Target: Phycobilisome protein, from Bacillaceae.

Target sequence: MIDIGKKYEEVISRSVKEIFVKYPELDEKFGERGRQKCYEDNVYHFQYLETSAGLGSAKVFTDYALWLNSVLVSRGMSTDHLIDNFRSIITALEAHPEVENGDKFTDHLHQAIYALEESDGTEEVDRPSL

Starting binder, a nanobody, with each chain numbered sequentially as shown: QVQLQESGGGLVQAGGSLRLSCAASGNTSGILAMGWYRQAPGKEREFVAGIAPGLTFYADSVKGRFTISRDNAKNTVYLQMNSLKPEDTAVYYCAAYDSDENYLYWGQGTQVTVSS

Backbone model:
Amino acid sequence: MIDIGKKYEEVISRSVKEIFVKYPELDEKFGERGRQKCYEDNVYHFQYLETSAGLGSAKVFTDYALWLNSVLVSRGMSTDHLIDNFRSIITALEAHPEVENGDKFTDHLHQAIYALEESDGTEEVDRPSL
Amino acid sequence: QVQLQESGGGLVQAGGSLRLSCAASGNTSGILAMGWYRQAPGKEREFVAGIAPGLTFYADSVKGRFTISRDNAKNTVYLQMNSLKPEDTAVYYCAAYDSDENYLYWGQGTQVTVSS
Repeated sequence: MIDIGKKYEEVISRSVKEIFVKYPELDEKFGERGRQKCYEDNVYHFQYLETSAGLGSAKVFTDYALWLNSVLVSRGMSTDHLIDNFRSIITALEAHPEVENGDKFTDHLHQAIYALEESDGTEEVDRPSL
Repeated sequence: QVQLQESGGGLVQAGGSLRLSCAASGNTSGILAMGWYRQAPGKEREFVAGIAPGLTFYADSVKGRFTISRDNAKNTVYLQMNSLKPEDTAVYYCAAYDSDENYLYWGQGTQVTVSS
């Protein structure tokens, strides 16, 4: 099993940078711990993207996105934040054409964004189980 | 190289149940995910269910009726198929994704036939 954070380190780092360019107040409010947490979240996004691309099914990633959104909304967070994170990944992938499966990742990210934009946070998605 | 060995297919009446198994052998250290696909006559192969560490996924058409599970000690995944319908009739293929190789291994398939 490879280390996803290491395999996609450059594109994840760029995605995190884009998020904090758009929301500089997050750096002021949460500092380095907030950046590290954002990085860790993006590692999880890439774990699901690689699974989704590897199995050839966008549903793998879109189910993850809908489930994660339902968790975030239940904690008072905005669906827009998750959508913006996915958009920053797409932008980062455009800057890194060397990333294997980057086109599949982008396609599955767009499908997840469409699913999230149609959701108002009331859809129930089965939690992935152990 | 990973080898996948499927078992458990057969003929079953509508409303019945069947359990498919897929054992993985060889160099399985790079396997990130395993799954089941099916292909009915005259149709494209479609994703049925998948499993990765901490994650399970299902096509909408089987959600609530099929359950995927994994026995890590045996390197085996299972597909428990309940409330079977004639439209579930297909050849079912096991697949294993090796993330180190970026390669999807396939089994030879097992026939599932659901009679009305």

Structures and outcomes alike are computed here: each verdict rests on a predicted interface, not on a measured affinity.

## Step 1: T56S

Q: Binder Thr56, in CDR2, hydrogen-bonds to target Ser129. With respect to the target, does the T56S variant bind more tightly than the parent sequence?

A: No; predicted binding is essentially unchanged, and the parent sequence stays as it is. Ser56 has no steady contact with the target, but binder Ser99 gains hydrogen bonds to target Lys7 and Glu50. Those new polar contacts may offset the lost one.

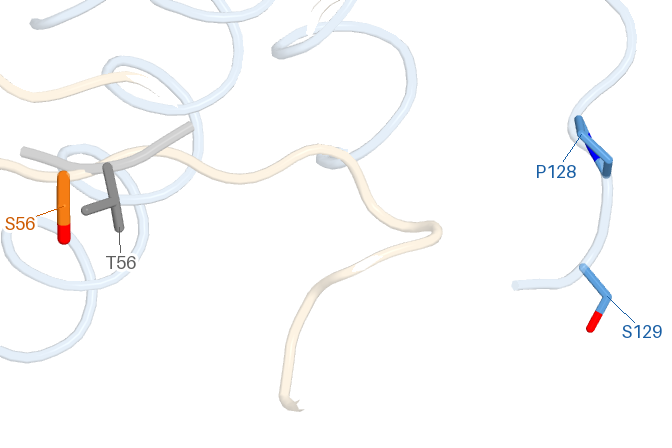
Close-up of T56S, with the old side chain gray, the new one orange and target residues Pro128 and Ser129 blue. Only one of the repeated predictions is pictured each time, with dashes for its possible hydrogen bonds; the text follows the consensus of the predictions, so the two can differ.

## Step 2: L32I

Q: Binder Leu32, in CDR1, packs against target Glu50. How does L32I alter the way the binder recognises the target?

A: Predicted recognition is unchanged, so the swap is not carried forward. Ile32 still packs against Glu50 and also reaches target Met1. Leucine and isoleucine are similar in size and equally nonpolar, which probably explains the tie.

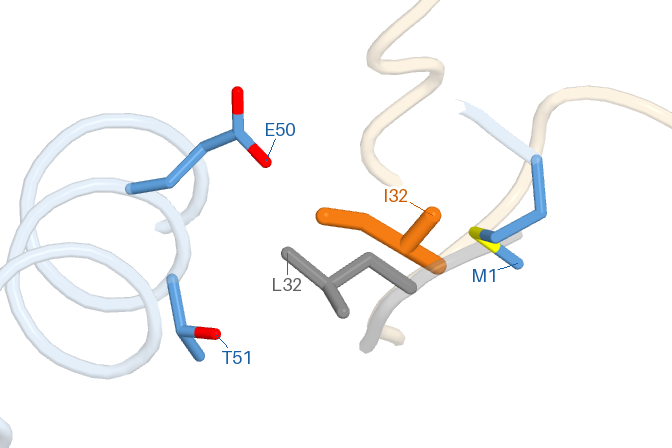
Close-up of L32I, with target residues Met1, Glu50 and Thr51.

## Step 3: S29F

Q: Binder Ser29, in CDR1, only grazes target Met1. Can I order S29F without worrying about losing binding?

A: Yes, binding is predicted to hold steady, though with no gain, and the parent sequence is kept. Phe29 makes only slight contact with target Ile2. Nearby, binder Tyr97 gains hydrogen bonds to target Glu50 and Asn101, while binder Asn102 loses its own to Asn101. Position 29 probably sits too far out for its side chain to matter much.

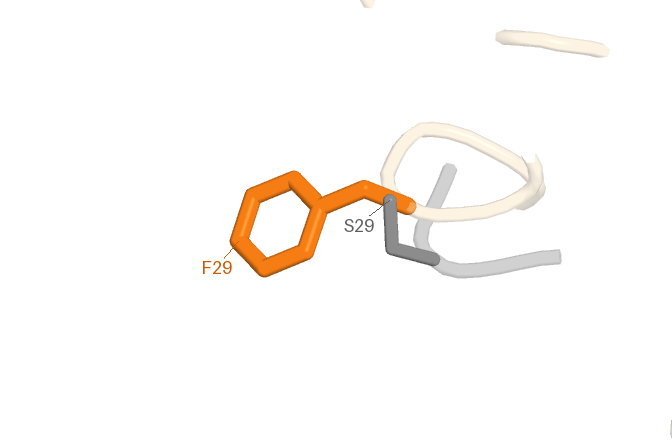
Close-up of S29F, where no target residue is close enough to be drawn.

## Step 4: Y97I

Q: Binder Tyr97, in CDR3, packs against target Glu50 and Gly54. How should the Y97I variant be ranked against the parent sequence in binding the target?

A: Far below it, by prediction, so Tyr97 stays. The model finds no dependable placement for this variant, which leaves no new contacts to read. Isoleucine lacks tyrosine's aromatic ring and polar hydroxyl, and that loss is a likely reason.

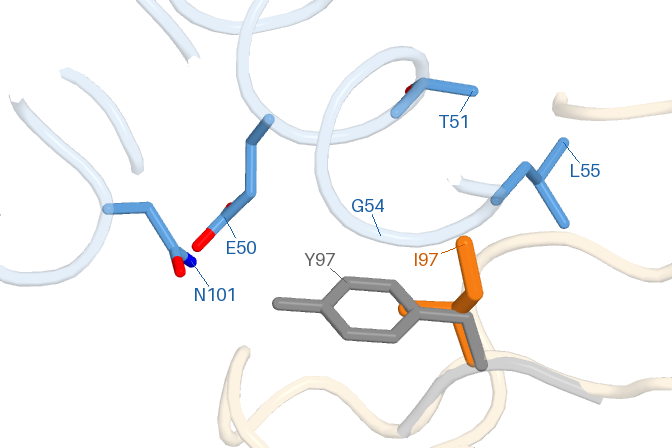
Close-up of Y97I laid onto the earlier design's pose, with target residues Glu50, Thr51, Gly54, Leu55 and Asn101.

## Step 5: L55I and D100L

Q: Binder Leu55, in CDR2, packs against target Tyr48 and shares a backbone hydrogen bond with target Ser129. Binder Asp100, in CDR3, lies against target Ile2. Describe the change in predicted affinity resulting from L55I with D100L.

A: Predicted affinity rises, a plain improvement, and the double variant becomes the parent sequence. Ile55 packs against Tyr48 and Thr51 but gives up the Ser129 bond; Leu100 still packs against Ile2. A nonpolar leucine probably suits Ile2 better than a charged aspartate does, but the swaps arrive together, so neither earns the credit alone.

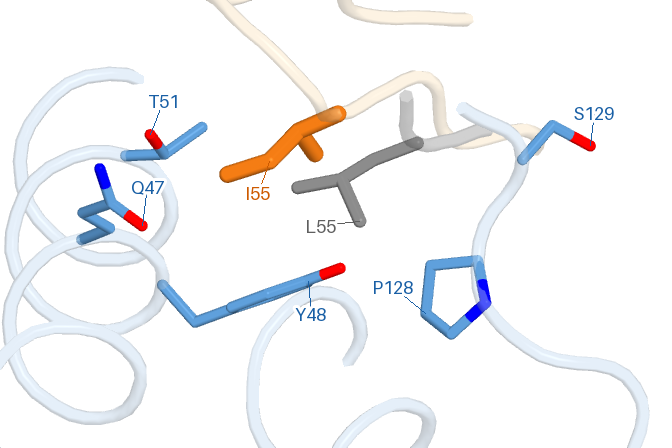
Close-up of L55I, with target residues Gln47, Tyr48, Thr51, Pro128 and Ser129.

## Step 6: G30H and L104D

Q: Binder Gly30, in CDR1, lightly touches target Ile2, and binder Leu104, in CDR3, lightly touches target Gly54. With respect to the target, does the variant with G30H and L104D bind more tightly than the parent sequence?

A: No; predicted binding is far weaker, and neither swap is kept. No reliable pose emerges. L104D puts a charge where a nonpolar side chain was, which may contribute, but the old contacts are too slight to explain so large a drop, and the two swaps can't be separated.

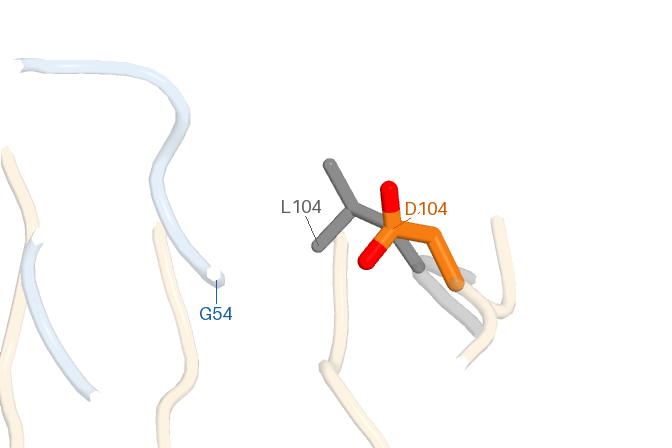
Close-up of L104D, with target residue Gly54.

## Step 7: Y97N and L100G

Q: In the parent sequence, binder Tyr97 packs against target Gly54 and hydrogen-bonds to target Asn101, while binder Leu100 packs against target Ile2. Both are in CDR3. How does Y97N with L100G alter the way the binder recognises the target?

A: Recognition is predicted to worsen greatly, and the parent sequence stands. The variant has no trustworthy pose. Asparagine lacks an aromatic ring and glycine has no side chain to pack with, so lost contact area is a reasonable inference, though the shares of the two swaps are unknown.

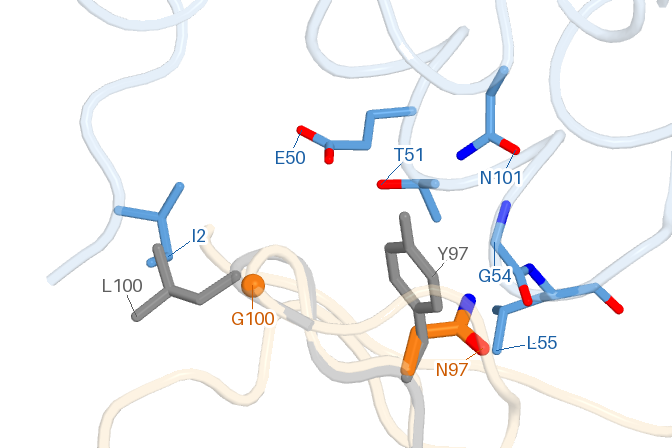
Close-up of Y97N and L100G laid onto the earlier design's pose, with target residues Ile2, Glu50, Thr51, Gly54, Leu55 and Asn101.

## Step 8: G50S

Q: Binder Gly50, in CDR2, makes only slight contact with target Leu55. Can I order G50S without worrying about losing binding?

A: No, binding likely drops, and by a large margin, so Gly50 is retained. The model can't place this variant with confidence. Serine is small, but it is still bulkier than glycine, and there may be little room for it here.

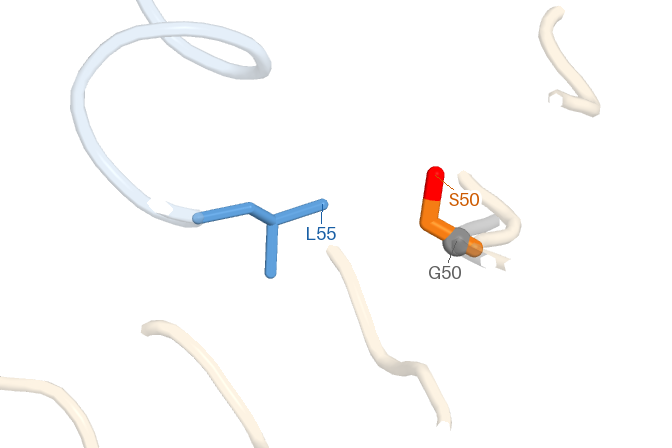
Close-up of G50S, with target residue Leu55.

## Step 9: G54S and S99H

Q: Binder Gly54, in CDR2, skims target Tyr48, Ser129 and Leu130. Binder Ser99, in CDR3, hydrogen-bonds to target Lys7 and Glu50. How should the variant with G54S and S99H be ranked against the parent sequence in binding the target?

A: Far below it, by prediction, and the parent sequence remains. His99 keeps hydrogen bonds to Lys7, through its backbone, and to Glu50, and it packs against Glu50. Yet the whole pose shifts: binder Phe47 loses target Leu55 and binder Tyr97 loses Asn101. The added bulk may cause the shift, but which swap is responsible stays open.

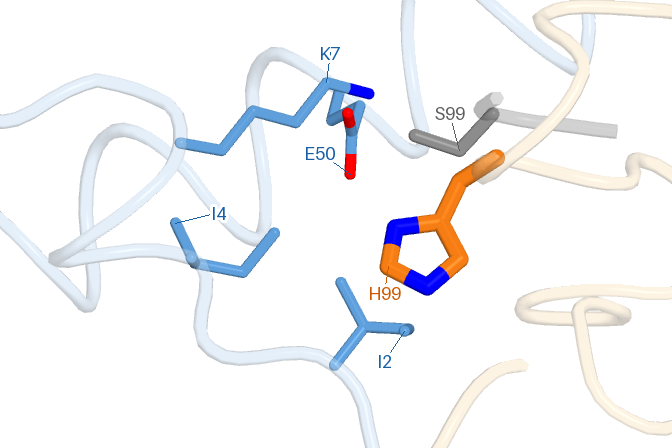
Close-up of S99H, with target residues Ile2, Ile4, Lys7 and Glu50.

## Step 10: F57I

Q: Binder Phe57, in CDR2, packs against target Lys59, Val60 and Asp63. Describe the change in predicted affinity resulting from F57I.

A: Predicted affinity holds steady, and the parent sequence keeps Phe57. Ile57 still packs against Val60 and Asp63 but no longer against Lys59, and binder Phe47 loses target Leu55. The retained nonpolar contact with Val60 may be what preserves the balance.

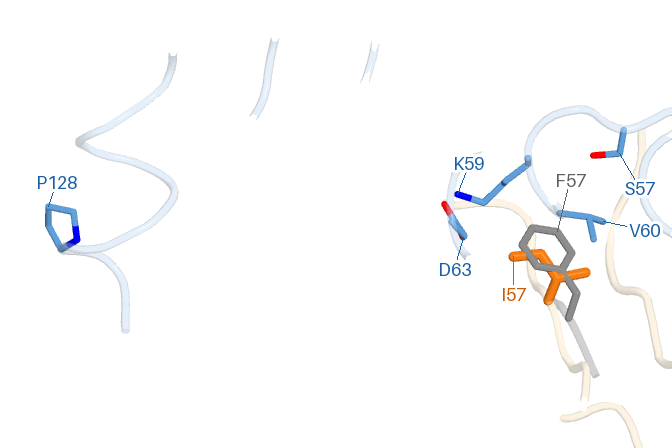
Close-up of F57I, with target residues Ser57, Lys59, Val60, Asp63 and Pro128.

## Step 11: G50F

Q: Binder Gly50 lightly touches target Leu55. With respect to the target, does the G50F variant bind more tightly than the parent sequence?

A: No; predicted binding is far weaker, and glycine stays. Phe50 does pack against Leu55, but binder Ala33 and Phe47 both lose that residue, and Phe47 loses target Ser57 as well. The large ring probably crowds out its neighbours.

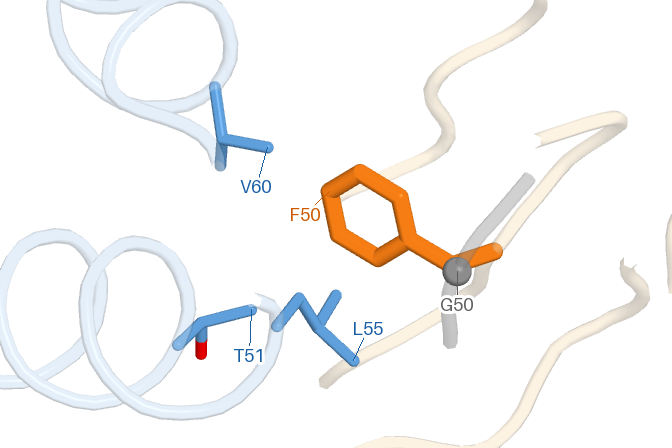
Close-up of G50F, with target residues Thr51, Leu55 and Val60.

## Step 12: L32Y and L100D

Q: Binder Leu32 packs against target Glu50, and binder Leu100 packs against target Ile2. How does L32Y with L100D alter the way the binder recognises the target?

A: Predicted recognition worsens greatly, and both leucines stay. No dependable pose is available. Returning a charge to position 100, beside nonpolar Ile2, may hurt, but the starting binder tolerates Asp100, so that can't be the whole story, and L32Y is not tested apart.

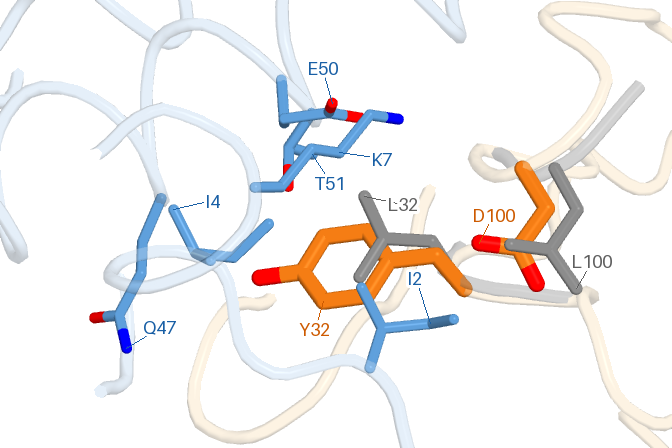
Close-up of L32Y and L100D, with target residues Ile2, Ile4, Lys7, Gln47, Glu50 and Thr51.

## Step 13: T56L

Q: Binder Thr56 packs against target Ser129 and hydrogen-bonds to it through both side chain and backbone. Can I order T56L without worrying about losing binding?

A: Yes, binding is predicted to improve, and by a large margin, so T56L joins the parent sequence. Leu56 gives up the Ser129 contacts and packs against target Leu130 instead. Pairing two nonpolar side chains is the likely benefit, and here the swap stands alone.

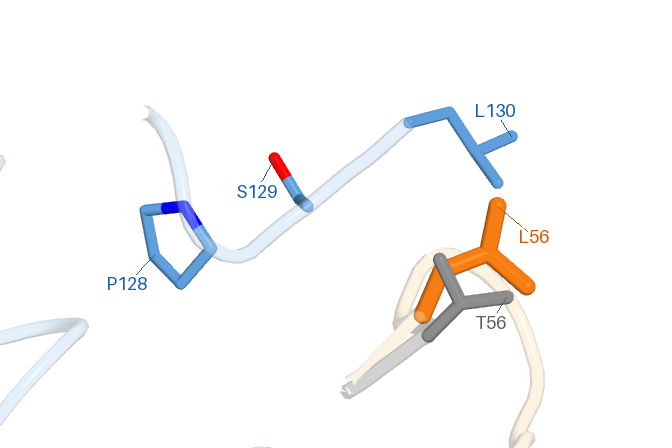
Close-up of T56L, with target residues Pro128, Ser129 and Leu130.

## Step 14: A52Q and S99Q

Q: Binder Ala52, in CDR2, packs against target Thr51. Binder Ser99 hydrogen-bonds to target Lys7 and Glu50. How should the variant with A52Q and S99Q be ranked against the parent sequence in binding the target?

A: Far below it, by prediction; neither swap is adopted. The variant has no reliable pose. Glutamine is much larger than alanine or serine, so crowding is a fair guess, at one site or both.

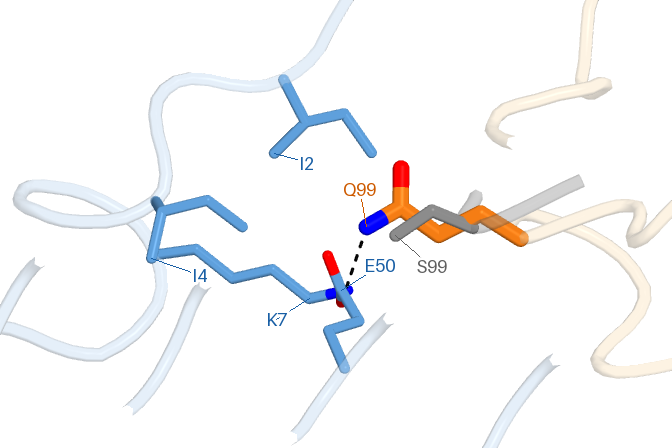
Close-up of S99Q, with target residues Ile2, Ile4, Lys7 and Glu50.

## Step 15: F57L

Q: Binder Phe57 packs against target Lys59 and Val60. Describe the change in predicted affinity resulting from F57L.

A: Predicted affinity falls sharply, and Phe57 stays. Leu57 keeps both contacts, and binder Tyr58 even gains target Leu130, while binder Phe47 loses Val60. These changes don't account for so large a drop, especially as F57I holds steady in an earlier parent sequence.

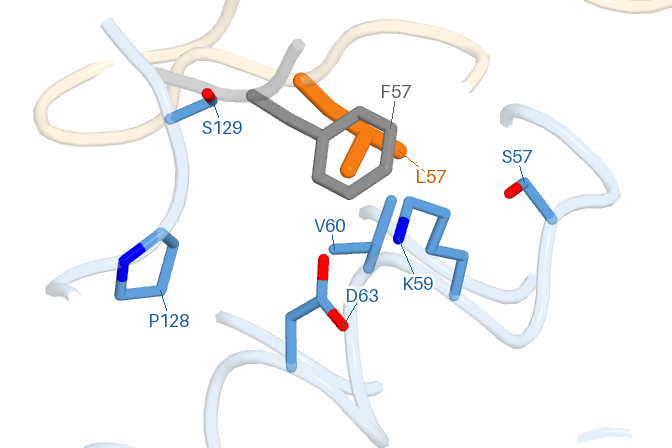
Close-up of F57L, with target residues Ser57, Lys59, Val60, Asp63, Pro128 and Ser129.

## Step 16: G50A and L56F

Q: Binder Gly50 lightly touches target Leu55, and binder Leu56 packs against target Leu130. With respect to the target, does the variant with G50A and L56F bind more tightly than the parent sequence?

A: No; predicted binding is plainly weaker, and the parent sequence is unchanged. Ala50 still only brushes Leu55, while Phe56 has no steady target contact. Losing the nonpolar contact with Leu130 probably matters, though G50A may share the blame.

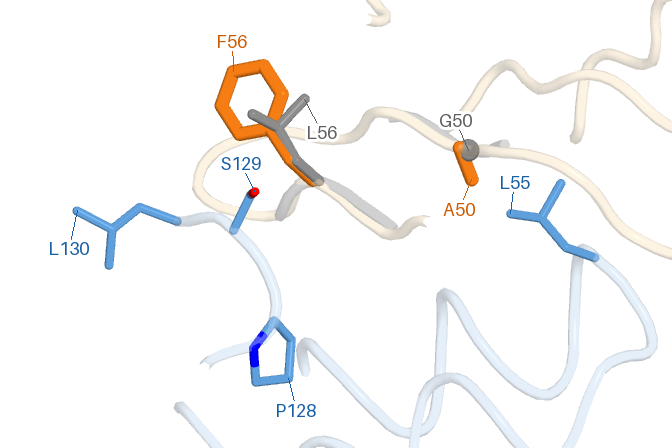
Close-up of L56F and G50A, with target residues Leu55, Pro128, Ser129 and Leu130.

## Step 17: G35Q and L104F

Q: Binder Gly35, in CDR1, grazes target Leu55, and binder Leu104 grazes target Gly54 and Leu55. How does G35Q with L104F alter the way the binder recognises the target?

A: Predicted recognition worsens greatly, and both swaps are dropped. No confident placement exists to examine. Both new side chains are larger, so crowding is possible, but the slight original contacts don't explain the result.

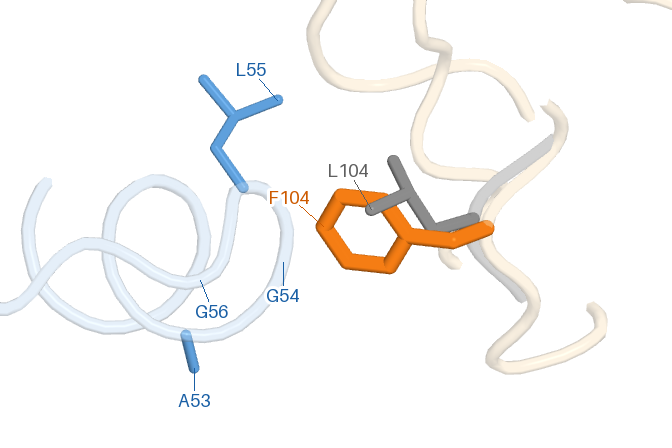
Close-up of L104F laid onto the earlier design's pose, with target residues Ala53, Gly54, Leu55 and Gly56.

## The best design

The best predicted design carries L55I, D100L and T56L, and it ranks far above the starting binder.

Best binder sequence: QVQLQESGGGLVQAGGSLRLSCAASGNTSGILAMGWYRQAPGKEREFVAGIAPGILFYADSVKGRFTISRDNAKNTVYLQMNSLKPEDTAVYYCAAYDSLENYLYWGQGTQVTVSS

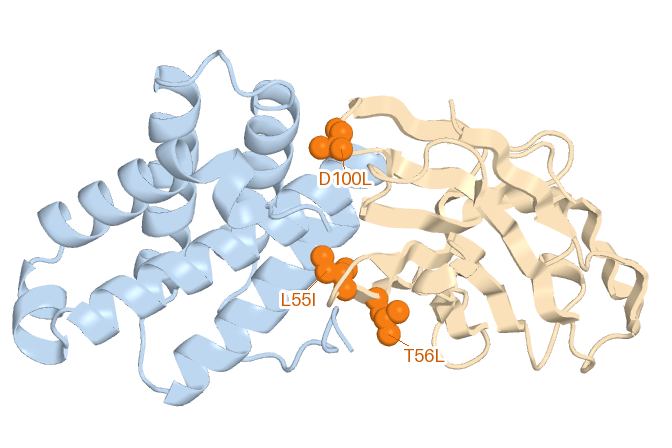
The whole complex, with the target pale blue, the binder pale orange and the side chains that differ from the start shown as orange spheres.

## What this target wants from a binder

The predictions favor nonpolar side chains where the binder meets nonpolar target residues. Position 56 is the clearest case: leucine, packing against target Leu130, beats threonine, serine only matches threonine, and phenylalanine fares worse, though alongside G50A. Ile55 and Leu100 come in together, facing Tyr48 with Thr51 and Ile2 respectively, so their gain is shared. At position 32, leucine and isoleucine serve equally well against Glu50.

Position 97 favors tyrosine, which combines packing on Glu50 and Gly54 with a hydrogen bond to Asn101. Phe57 is best kept: isoleucine matches it in one parent sequence, but leucine fails in a later one.

Position 50 calls for glycine. Serine and phenylalanine each cost a great deal alone, and alanine appears only in a weaker pair. Position 99 seems to want a small polar residue such as serine, near Lys7 and Glu50, since histidine and glutamine both fail, though each has a partner swap.

Avoid bulk at position 50, and be wary of it at position 99. Treat changes at positions 30, 35, 52, 54 and 104 with caution: all sit in losing pairs, so their separate effects remain unknown.